Antibody Fv variants against a DUF1488 domain-containing protein: side-chain changes and predicted binding

A histidine near the end of a target helix is the most distinctive residue of this site, because both antibody chains meet it. The target is a DUF1488 domain-containing protein from Rhodopseudomonas, and the sequence shown may be one domain of it. The binder is an antibody Fv made of a heavy (VH) and a light (VL) variable domain. Structures and binding outcomes alike were computed; none was measured in a laboratory.

Target sequence: MTFTSGKFRGYDGDRSVVLFSMMDDYTEVPCAISSDAMDFLDGAKRTPAAQREQQFMRLRASIEQRAEHKFVHAELEGNPAGVILRSIDFR

Starting binder, VH and VL: VH: QVQLVQSGGGVVQPRRSLRLSCAASGFTSKKGTMHWVRQAPGKGLEWVAVIELISGEKYYADSVKGRFTVSRDNSKNTLYLQMNSLRAEDTSVYYCARVEVKFDKESNGFELQVTWGQGTLVTVSS VL: QPVLTQPPSASGSPGQRVTISCSGSSSNVGNVNINWYQQLPGTAPKLLIYSNNFRPSGVPDRFSGSKSGTSASLAISGLQSEDEAVYYCAALFRNDTILYVFGGGTKLTVL

Co-folded model of the target and the binder:
């Protein structure tokens, strides 16, 4: 892995995403993963909001590996520019 | 400051092989991807291959899969394209390109930087 | 295999605005980011726009990109004679593997 782990920033229920970051050396890379993507990766259905942090921590290695792969291939989006993971990123 | 210098092109007969080189200089990051992109005379751009610079994973266009191989020599900071079983339709100018995501302090955000080599002509002719 | 379709040519007069379209042959275009490249005669391509609408440092702000649904556009305002070039859209597609795809290119003539 060319990145290191950053911070878990929280579950945004209104947008149905988990917000987190990764570190590219000393620079923080903003990241998000949809709740649907986490359920797909986990083999789950409609994981309750209260369980989203635990779910993210359980899947963290897979999530971060995919985020790094998107970053390496310059698949940036959002403002600020960063990596967003959706269900299609894990098919 | 950053630069990709290509070499190794020329005229070659069908079914023969040729190796292209792409020497990188001035790059401080070891992250990102490097690509081969070709352009037949009078035609558009065609992606050929990519290598991930850290992992070494490689991906190829269907038109070259099984015939072309990307490799690199990290000690010389050089990317290679080994082209085997060449055909007339492989005649093209071949470009190497480096794609990086870099943090720009003035904009306080990540930017995409793409650096291209100068291109080298490969002609496959009897 | 995914295809990006562009008109083969476009034209405009100095000072005008011209747009160049890029559309996909499949529903997957709506899920990918579009980059735009300029290729001046006899030179290597140059990145103009990445991730649909971002402009790298050094590219004039009269170049802009947009994407809606399965279609993307490059707009050039205040057209200048040095804008005469071929313009390519490009995208990364993921399925069982990774594929980078260029559109067929649009030759822009400045009258």
């Amino acid at each position: 892995m060319t990145f290191t782990s950053g911070k878990f920033r929280g579950y945004d229920g209104d947008r149905s995403v988990v917000l987190f970051s990764m570190m590219d050396d000393y620079t923080e890379v903003p990241c998000a993963i949809s709740s649907d993507a986490m359920d797909f990766l986990d083999g789950a259905k409609r994981t309750p909001a209260a369980q989203r942090e635990q779910q993210f921590m359980r899947l963290r290695a897979s999530i971060e590996q995919r985020a790094e792969h998107k970053f390496v291939h310059a698949e940036l989006e959002g403002n600020p520019a960063g990596v967003i993971l959706r269900s299609i990123d894990f098919r | 400051q950053v630069q990709l210098v290509q070499s190794g092109g020329g005229v070659v007969q069908p079914r023969r092989s040729l190796r292209l080189s792409c020497a990188a200089s001035g790059f401080t990051s070891k992250k990102g991807t490097m690509h081969w992109v070709r352009q037949a005379p009078g035609k558009g751009l065609e992606w050929v291959a990519v290598i991930e610079l850290i992992s070494g994973e490689k991906y190829y266009a269907d038109s070259v899969k099984g015939r072309f191989t990307v490799s690199r020599d990290n000690s010389k900071n050089t990317l290679y394209l080994q082209m085997n079983s060449l055909r007339a339709e492989d005649t093209s100018v071949y470009y190497c390109a480096r794609v990086e995501v870099k943090f720009d302090k003035e904009s306080n955000g990540f930017e995409l930087q793409v650096t291209w080599g100068q291109g080298t002509l490969v002609t496959v002719s009897s | 295999q995914p295809v990006l379709t562009q008109p083969p040519s476009a034209s405009g007069s100095p000072g005008q605005r011209v747009t160049i379209s890029c559309s996909g042959s499949s529903s997957n275009v709506g899920n990918v980011n579009i980059n735009w490249y300029q290729q001046l005669p006899g030179t290597a391509p140059k990145l103009l726009i990445y991730s649909n609408n971002f402009r790298p440092s050094g590219v004039p702000d009269r170049f802009s990109g947009s994407k809606s649904g399965t279609s993307a556009s490059l707009a050039i305002s205040g057209l200048q004679s040095e804008d005469e070039a071929v313009y390519y859209c490009a995208a990364l597609f993921r399925n069982d593997t990774i594929l980078y795809v260029f559109g067929g290119g649009t030759k822009l003539t400045v009258l």

Numbering is sequential along each chain. The histidine is target His73. In the starting model, VH Thr33 and Glu52 and VL Leu92, Ile98 and Tyr100 all packed against it, and Glu52 and Tyr100 also hydrogen-bonded to it. To one side, VH Lys31 faced the acidic pair Asp24 and Asp25. VH Phe110 lay on Thr27, Val29 and Phe71, while VL Asn33 and Ser51 hydrogen-bonded to the backbone of Leu76. Each variant below was compared with the parent sequence, meaning the best design up to that point.

1. The first variant carried VH I54Y, VH V101L and VL R94H. It ranked about level with the parent sequence, which was retained. VH Ile54 had packed on target Thr2, whereas Tyr54 packed on Met1. Leu101 kept the contacts of Val101 with Phe71, Ala74 and Leu76. VL Arg94 had formed a salt bridge with Glu75 and a hydrogen bond to His69, despite lying close to the like-charged Arg66; His94 instead hydrogen-bonded to Arg66 and Glu75. These exchanges may have roughly offset one another, though the set does not separate them.

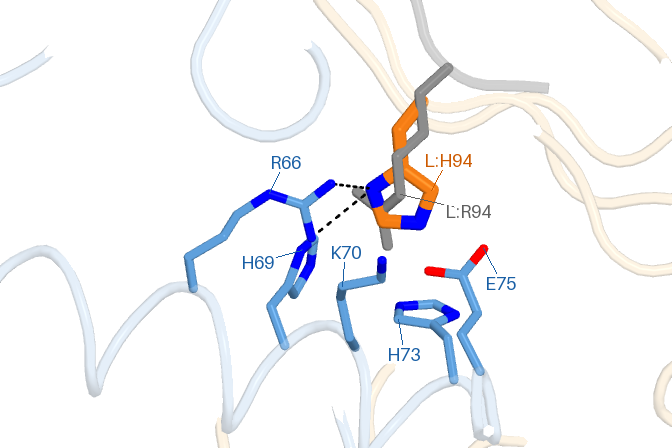
VL R94H with target Arg66, His69, Lys70, His73 and Glu75; the old side chain is gray, the new one orange and the target residues blue. In every panel, a dashed line is a polar contact in that particular model; a bond that most other predictions lack is treated as absent in the text.

2. The next variant combined VH Y59E, VL L92A and VL N95D. By the model it was far less likely to bind, and the parent sequence stayed in place. VL Leu92 had packed on His73 and Glu75, VH Tyr59 had only grazed His69, and VL Asn95 had no steady target contact. The model did not settle on a reliable placement for the variant, so its new contacts cannot be described. Loss of nonpolar bulk at VL 92 is a plausible contributor, but the three mutations were not tested apart.

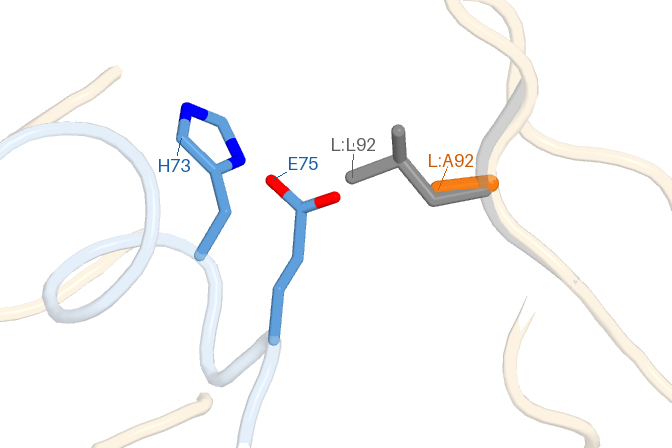
VL L92A, laid onto the parent's pose, with target His73 and Glu75.

3. VH K31N was tested alone. The variant ranked far worse, so the parent sequence was unchanged. Lys31 had packed on Thr2 and formed salt bridges with Asp24 and Asp25. Asparagine is polar but uncharged and cannot replace those salt bridges, which probably explains much of the loss. No dependable pose was obtained for Asn31 itself.

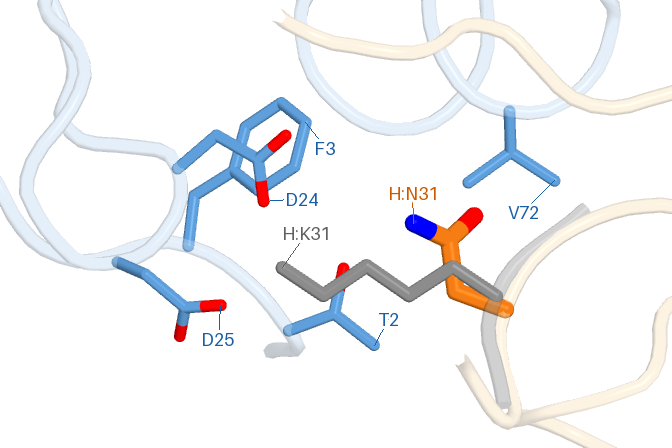
VH K31N, laid onto the parent's pose, with target Thr2, Phe3, Asp24, Asp25 and Val72.

4. VH L112F was also a single mutation. It made the variant less likely to bind, by the model, and was not carried forward. Leu112 had packed on target Ala74, and Phe112 did the same. The listed contacts therefore do not explain the drop.

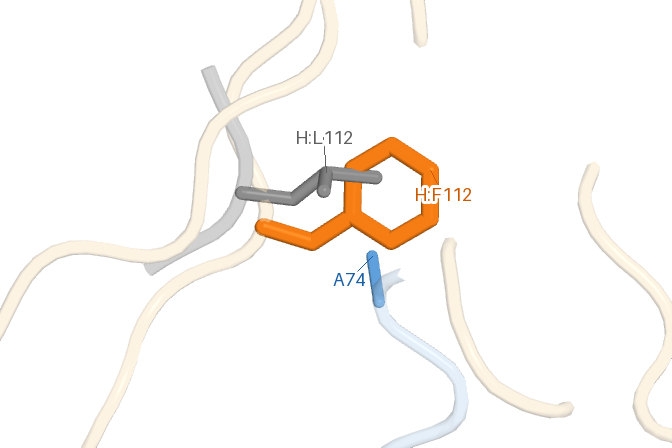
VH L112F with target Ala74.

5. VH K31S, VH F103N and VL N33K were introduced together. The combination ranked far worse, leaving the parent sequence as before. Serine, like asparagine, lacks the positive charge that Lys31 had set against Asp24 and Asp25, so its loss probably contributed here too. VH Phe103 had packed on Thr27, and VL Asn33 had hydrogen-bonded to the backbone of Leu76. The effects of changing those two cannot be isolated, and the variant's own interface was not predicted with confidence.

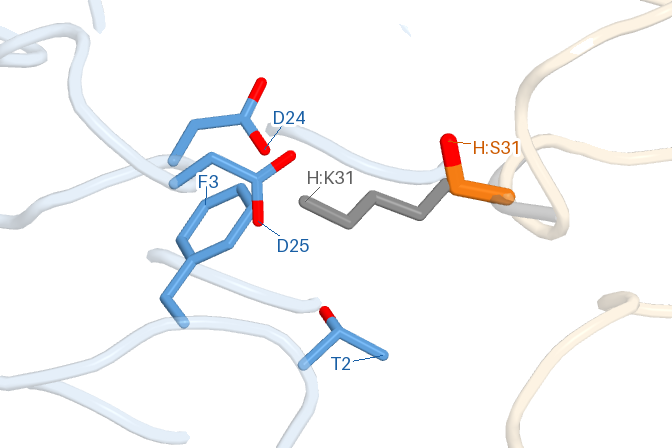
VH K31S, laid onto the parent's pose, with target Thr2, Phe3, Asp24 and Asp25.

6. This variant held VH G32R, VH T33D and VH F110Y. Its predicted binding was far poorer, and the parent sequence was kept. Gly32 had lain at the edge of Val72, Thr33 had packed on Val72 and His73, and Phe110 had covered Thr27, Val29 and Phe71. One possible factor is the large, charged arginine beside nonpolar Val72. Without a trustworthy pose or separate tests, the blame cannot be divided.

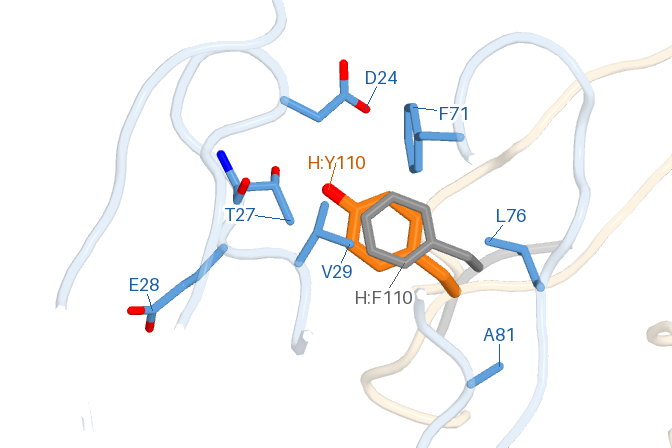
VH F110Y with target Asp24, Thr27, Glu28, Val29, Phe71, Leu76 and Ala81.

7. VH F110P was combined with VL N95S and VL Y100R. The model placed this variant far below the parent sequence, which remained the reference. Proline has no aromatic ring to cover Thr27, Val29 and Phe71 as Phe110 had done, and this may have weakened the interface. VL Tyr100 had packed on and hydrogen-bonded to His73, while VL Asn95 had made no steady contact. The replacements' contacts remained unresolved, as did their separate effects.

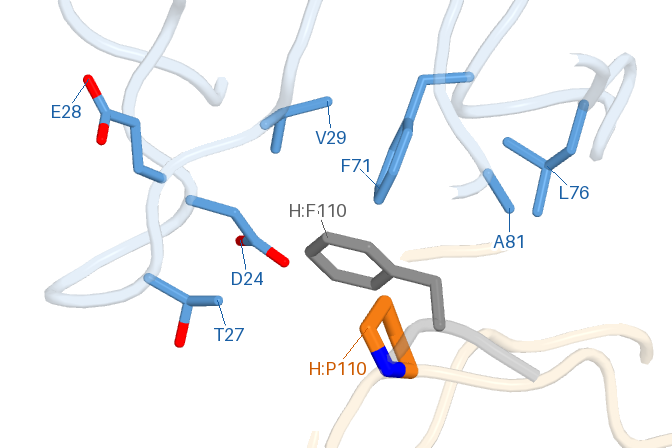
VH F110P, laid onto the parent's pose, with target Asp24, Thr27, Glu28, Val29, Phe71, Leu76 and Ala81.

8. VH G32Y, VH I54L and VH F103L made up the next variant. It ranked worse, a plain rather than a large drop, and the parent sequence was retained. Gly32 had come near Val72, Ile54 had packed on Thr2, and Phe103 had packed on Thr27. With no secure model of the new side chains, the contacts do not show which mutation mattered.

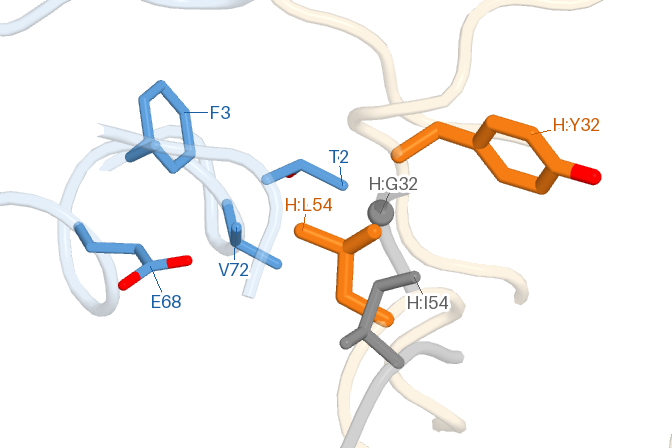
VH I54L and G32Y with target Thr2, Phe3, Glu68 and Val72.

9. VH V50I, VL F54Y and VL Y100V were tested as a set. This variant was far less likely to bind, by the model, so none of the three was carried forward. VH Val50 had made marginal contact with His73, and VL Phe54 with Gly78. VL Tyr100 had both packed on and hydrogen-bonded to His73. Valine's side chain cannot form a hydrogen bond, which may have contributed, but the new pose was uncertain and the mutations were not separated.

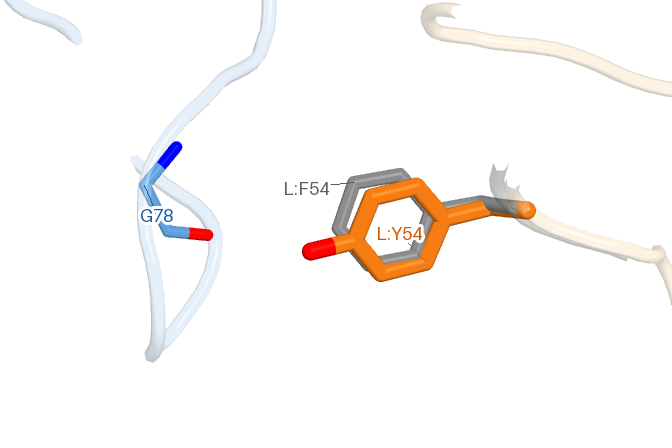
VL F54Y, laid onto the parent's pose, with target Gly78.

10. The following variant carried VH Y59I, VH V101I and VL Y100P. It ranked far worse, and the parent sequence again stood. VH Val101 had packed on Phe71, Ala74 and Leu76, and Tyr59 had lightly approached His69. At VL 100, proline, like valine, lacks a side-chain group for hydrogen bonding to His73, a possible part of the loss. The predicted complex was too uncertain to show what replaced the old contacts.

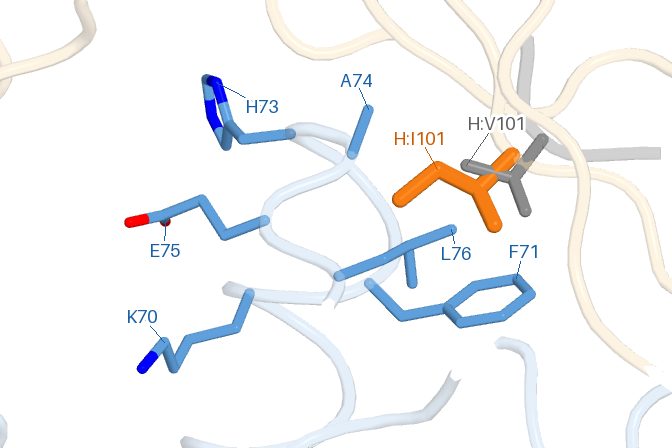
VH V101I, laid onto the parent's pose, with target Lys70, Phe71, His73, Ala74, Glu75 and Leu76.

11. VH E52L, VH V101T and VH F110L came together. Predicted binding fell far below that of the parent sequence, which was kept. Glu52 had hydrogen-bonded to His69 and His73 and packed on Val72 and His73. Leucine cannot supply those hydrogen bonds, a likely but unisolated contributor. Val101 and Phe110 had shared contact with Phe71, and how their replacements sat was not reliably predicted.

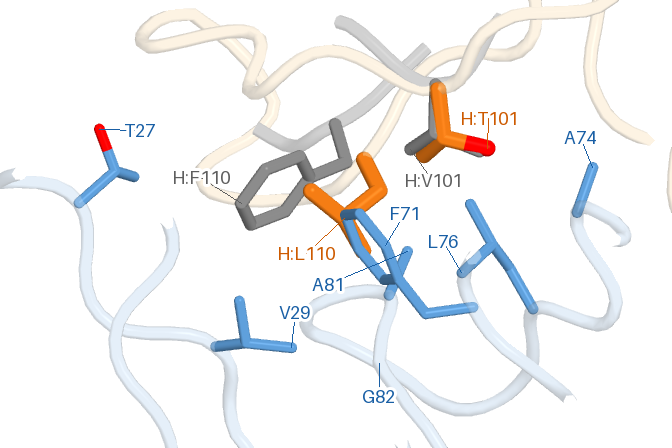
VH F110L and V101T, laid onto the parent's pose, with target Thr27, Val29, Phe71, Ala74, Leu76, Ala81 and Gly82.

12. VH L112K was made alone. It ranked far better and became the new parent sequence. Lys112 still packed on Ala74, as Leu112 had, so its direct contact does not account for the gain. Elsewhere, VH Phe110 added packing on Pro30 and Leu76 and a backbone-to-backbone hydrogen bond with Ala81. This fuller engagement of Phe110 may underlie the improvement. It came despite loss of the VL Asn33 hydrogen bond to the Leu76 backbone and the VL Arg94 salt bridge with Glu75.

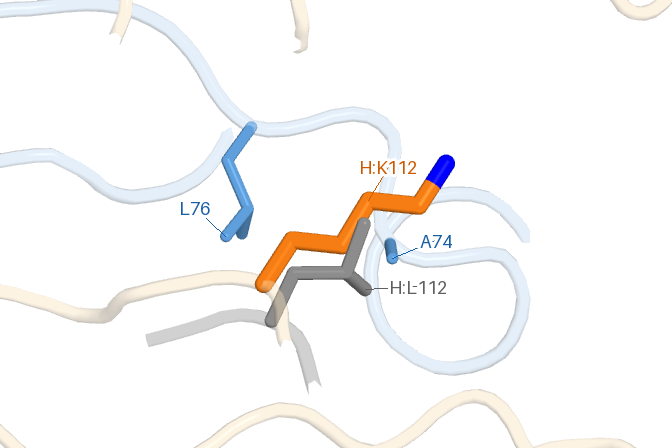
VH L112K with target Ala74 and Leu76.

13. VH N108G, VH F110W and VL F54Y were added to that parent sequence. The variant was more likely to bind, by the model, and all three mutations were carried forward. Trp110 kept packing on Thr27, Val29, Phe71 and Leu76, gained Asp24 and gave up Pro30. Its side chain also hydrogen-bonded to the backbone of Glu28, while its own backbone kept the bond with Ala81. VL Tyr54 retained Glu77, lost Ala81 and hydrogen-bonded to the backbone of Gly78. Gly108 made only slight contact with Pro30 and Pro80. The added polar contacts at two aromatic positions may have helped, although F54Y had also appeared in a set that ranked far worse.

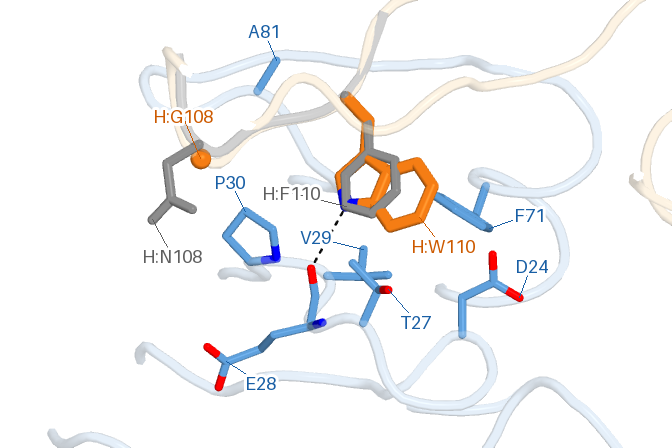
VH F110W and N108G with target Asp24, Thr27, Glu28, Val29, Pro30, Phe71 and Ala81.

14. VL N31D, VL Y50D and VL L92F formed the next variant. It ranked far worse, so the parent sequence from the preceding paragraph was retained. Asp31 still packed on Ile88, and Phe92 kept His73 while adding Glu75. Asp50 lost the contact of Tyr50 with Leu76. VH Trp110 also lost Leu76 and its hydrogen bond with Ala81, and VL Tyr54 no longer packed on Glu77. A negative charge at VL 50, near a stretch containing Glu75 and Glu77, may have been unfavorable, but the set does not prove it.

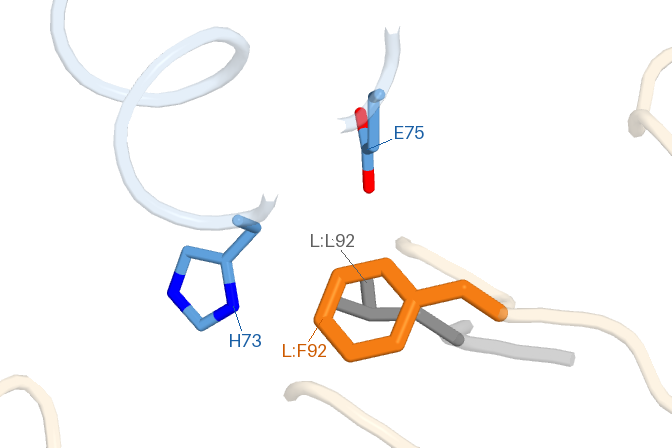
VL L92F with target His73 and Glu75.

15. VH G32A, VH V101A and VL N33L were combined. The variant ranked better and became the parent sequence. Ala32 remained at the margin of Val72. Ala101 kept Phe71 and Leu76 but lost Ala74. VL Leu33 packed on Glu75 and Glu77, which Asn33 had barely reached; its larger nonpolar surface may have contributed. VH Lys31 also gained Phe3, whereas VL Tyr50 lost Leu76. The individual effects were not isolated.

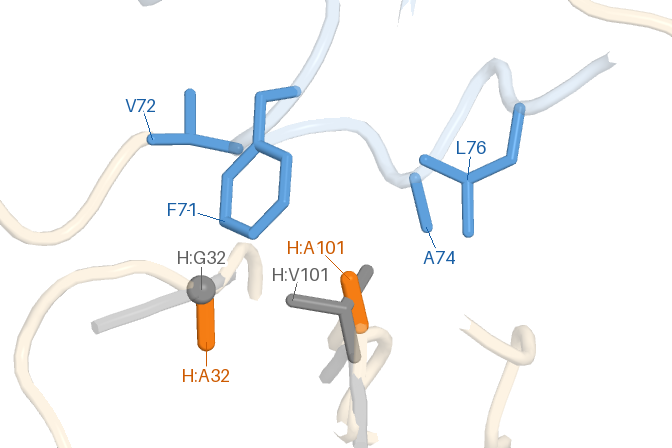
VH V101A and G32A with target Phe71, Val72, Ala74 and Leu76.

16. VH E100D, VL Y54D and VL L92V were then introduced. By the model, this variant was far less likely to bind, and the parent sequence was left unchanged. Asp100 stayed at the fringe of Ala74, as Glu100 had. VL Asp54 lost both the packing on Glu77 and the hydrogen bond to the Gly78 backbone, while Val92 lost His73. Placing an acid near Glu77 may have added repulsion. New contacts from VH Thr33, VL Ile98 and VL Tyr100, the last two with His73, did not offset the decline.

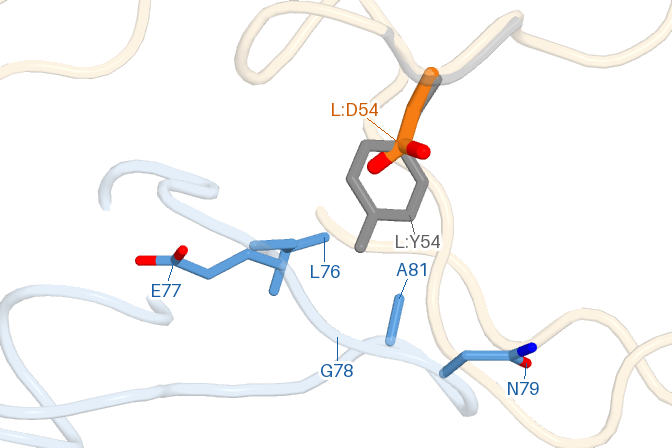
VL Y54D with target Leu76, Glu77, Gly78, Asn79 and Ala81.

The best design overall was the one carrying VH G32A, N108G, V101A, F110W and L112K with VL N33L and F54Y. It ranked far better than the starting design, and its predicted interface was confident.

Final binder, VH and VL: VH: QVQLVQSGGGVVQPRRSLRLSCAASGFTSKKATMHWVRQAPGKGLEWVAVIELISGEKYYADSVKGRFTVSRDNSKNTLYLQMNSLRAEDTSVYYCARVEAKFDKESGGWEKQVTWGQGTLVTVSS VL: QPVLTQPPSASGSPGQRVTISCSGSSSNVGNVLINWYQQLPGTAPKLLIYSNNYRPSGVPDRFSGSKSGTSASLAISGLQSEDEAVYYCAALFRNDTILYVFGGGTKLTVL

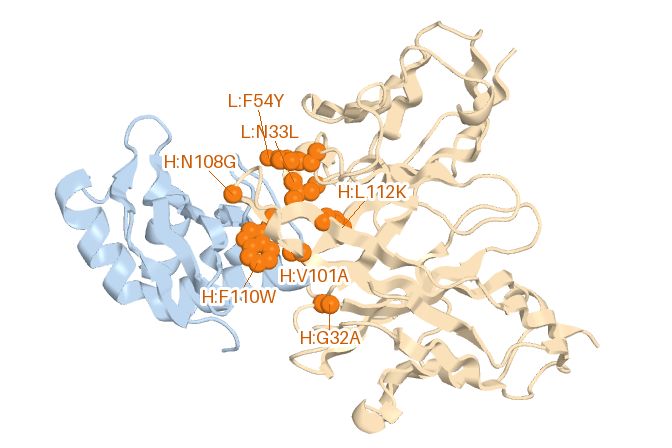
The whole final complex, with the target pale blue, the binder pale orange and the side chains that differ from the start shown as orange spheres.

For this target, the predictions favored a positive charge at VH 31, facing Asp24: removing it alone was strongly unfavorable. They also favored lysine at VH 112, where phenylalanine ranked worse than leucine, though the contact with Ala74 does not explain why. At VH 110, the best design used a broad aromatic side chain, tryptophan, across Thr27, Val29, Phe71 and Leu76. Proline, leucine and tyrosine there appeared only in losing sets. Small, nonpolar alanine was accepted at VH 101 against Phe71 and Leu76, and glutamate at VH 52 remained suited to hydrogen bonding with His69 and His73.

On the light chain, the favored pattern was leucine at position 33 beside Glu75 and Glu77, tyrosine at 54 reaching Gly78, and leucine at 92 against His73. Alanine, phenylalanine and valine at 92 all came in sets that ranked far worse, so none can be judged alone. The predictions advise against losing the charge at VH 31 and urge caution about new acids at VL 50 or 54, near the target's own glutamates.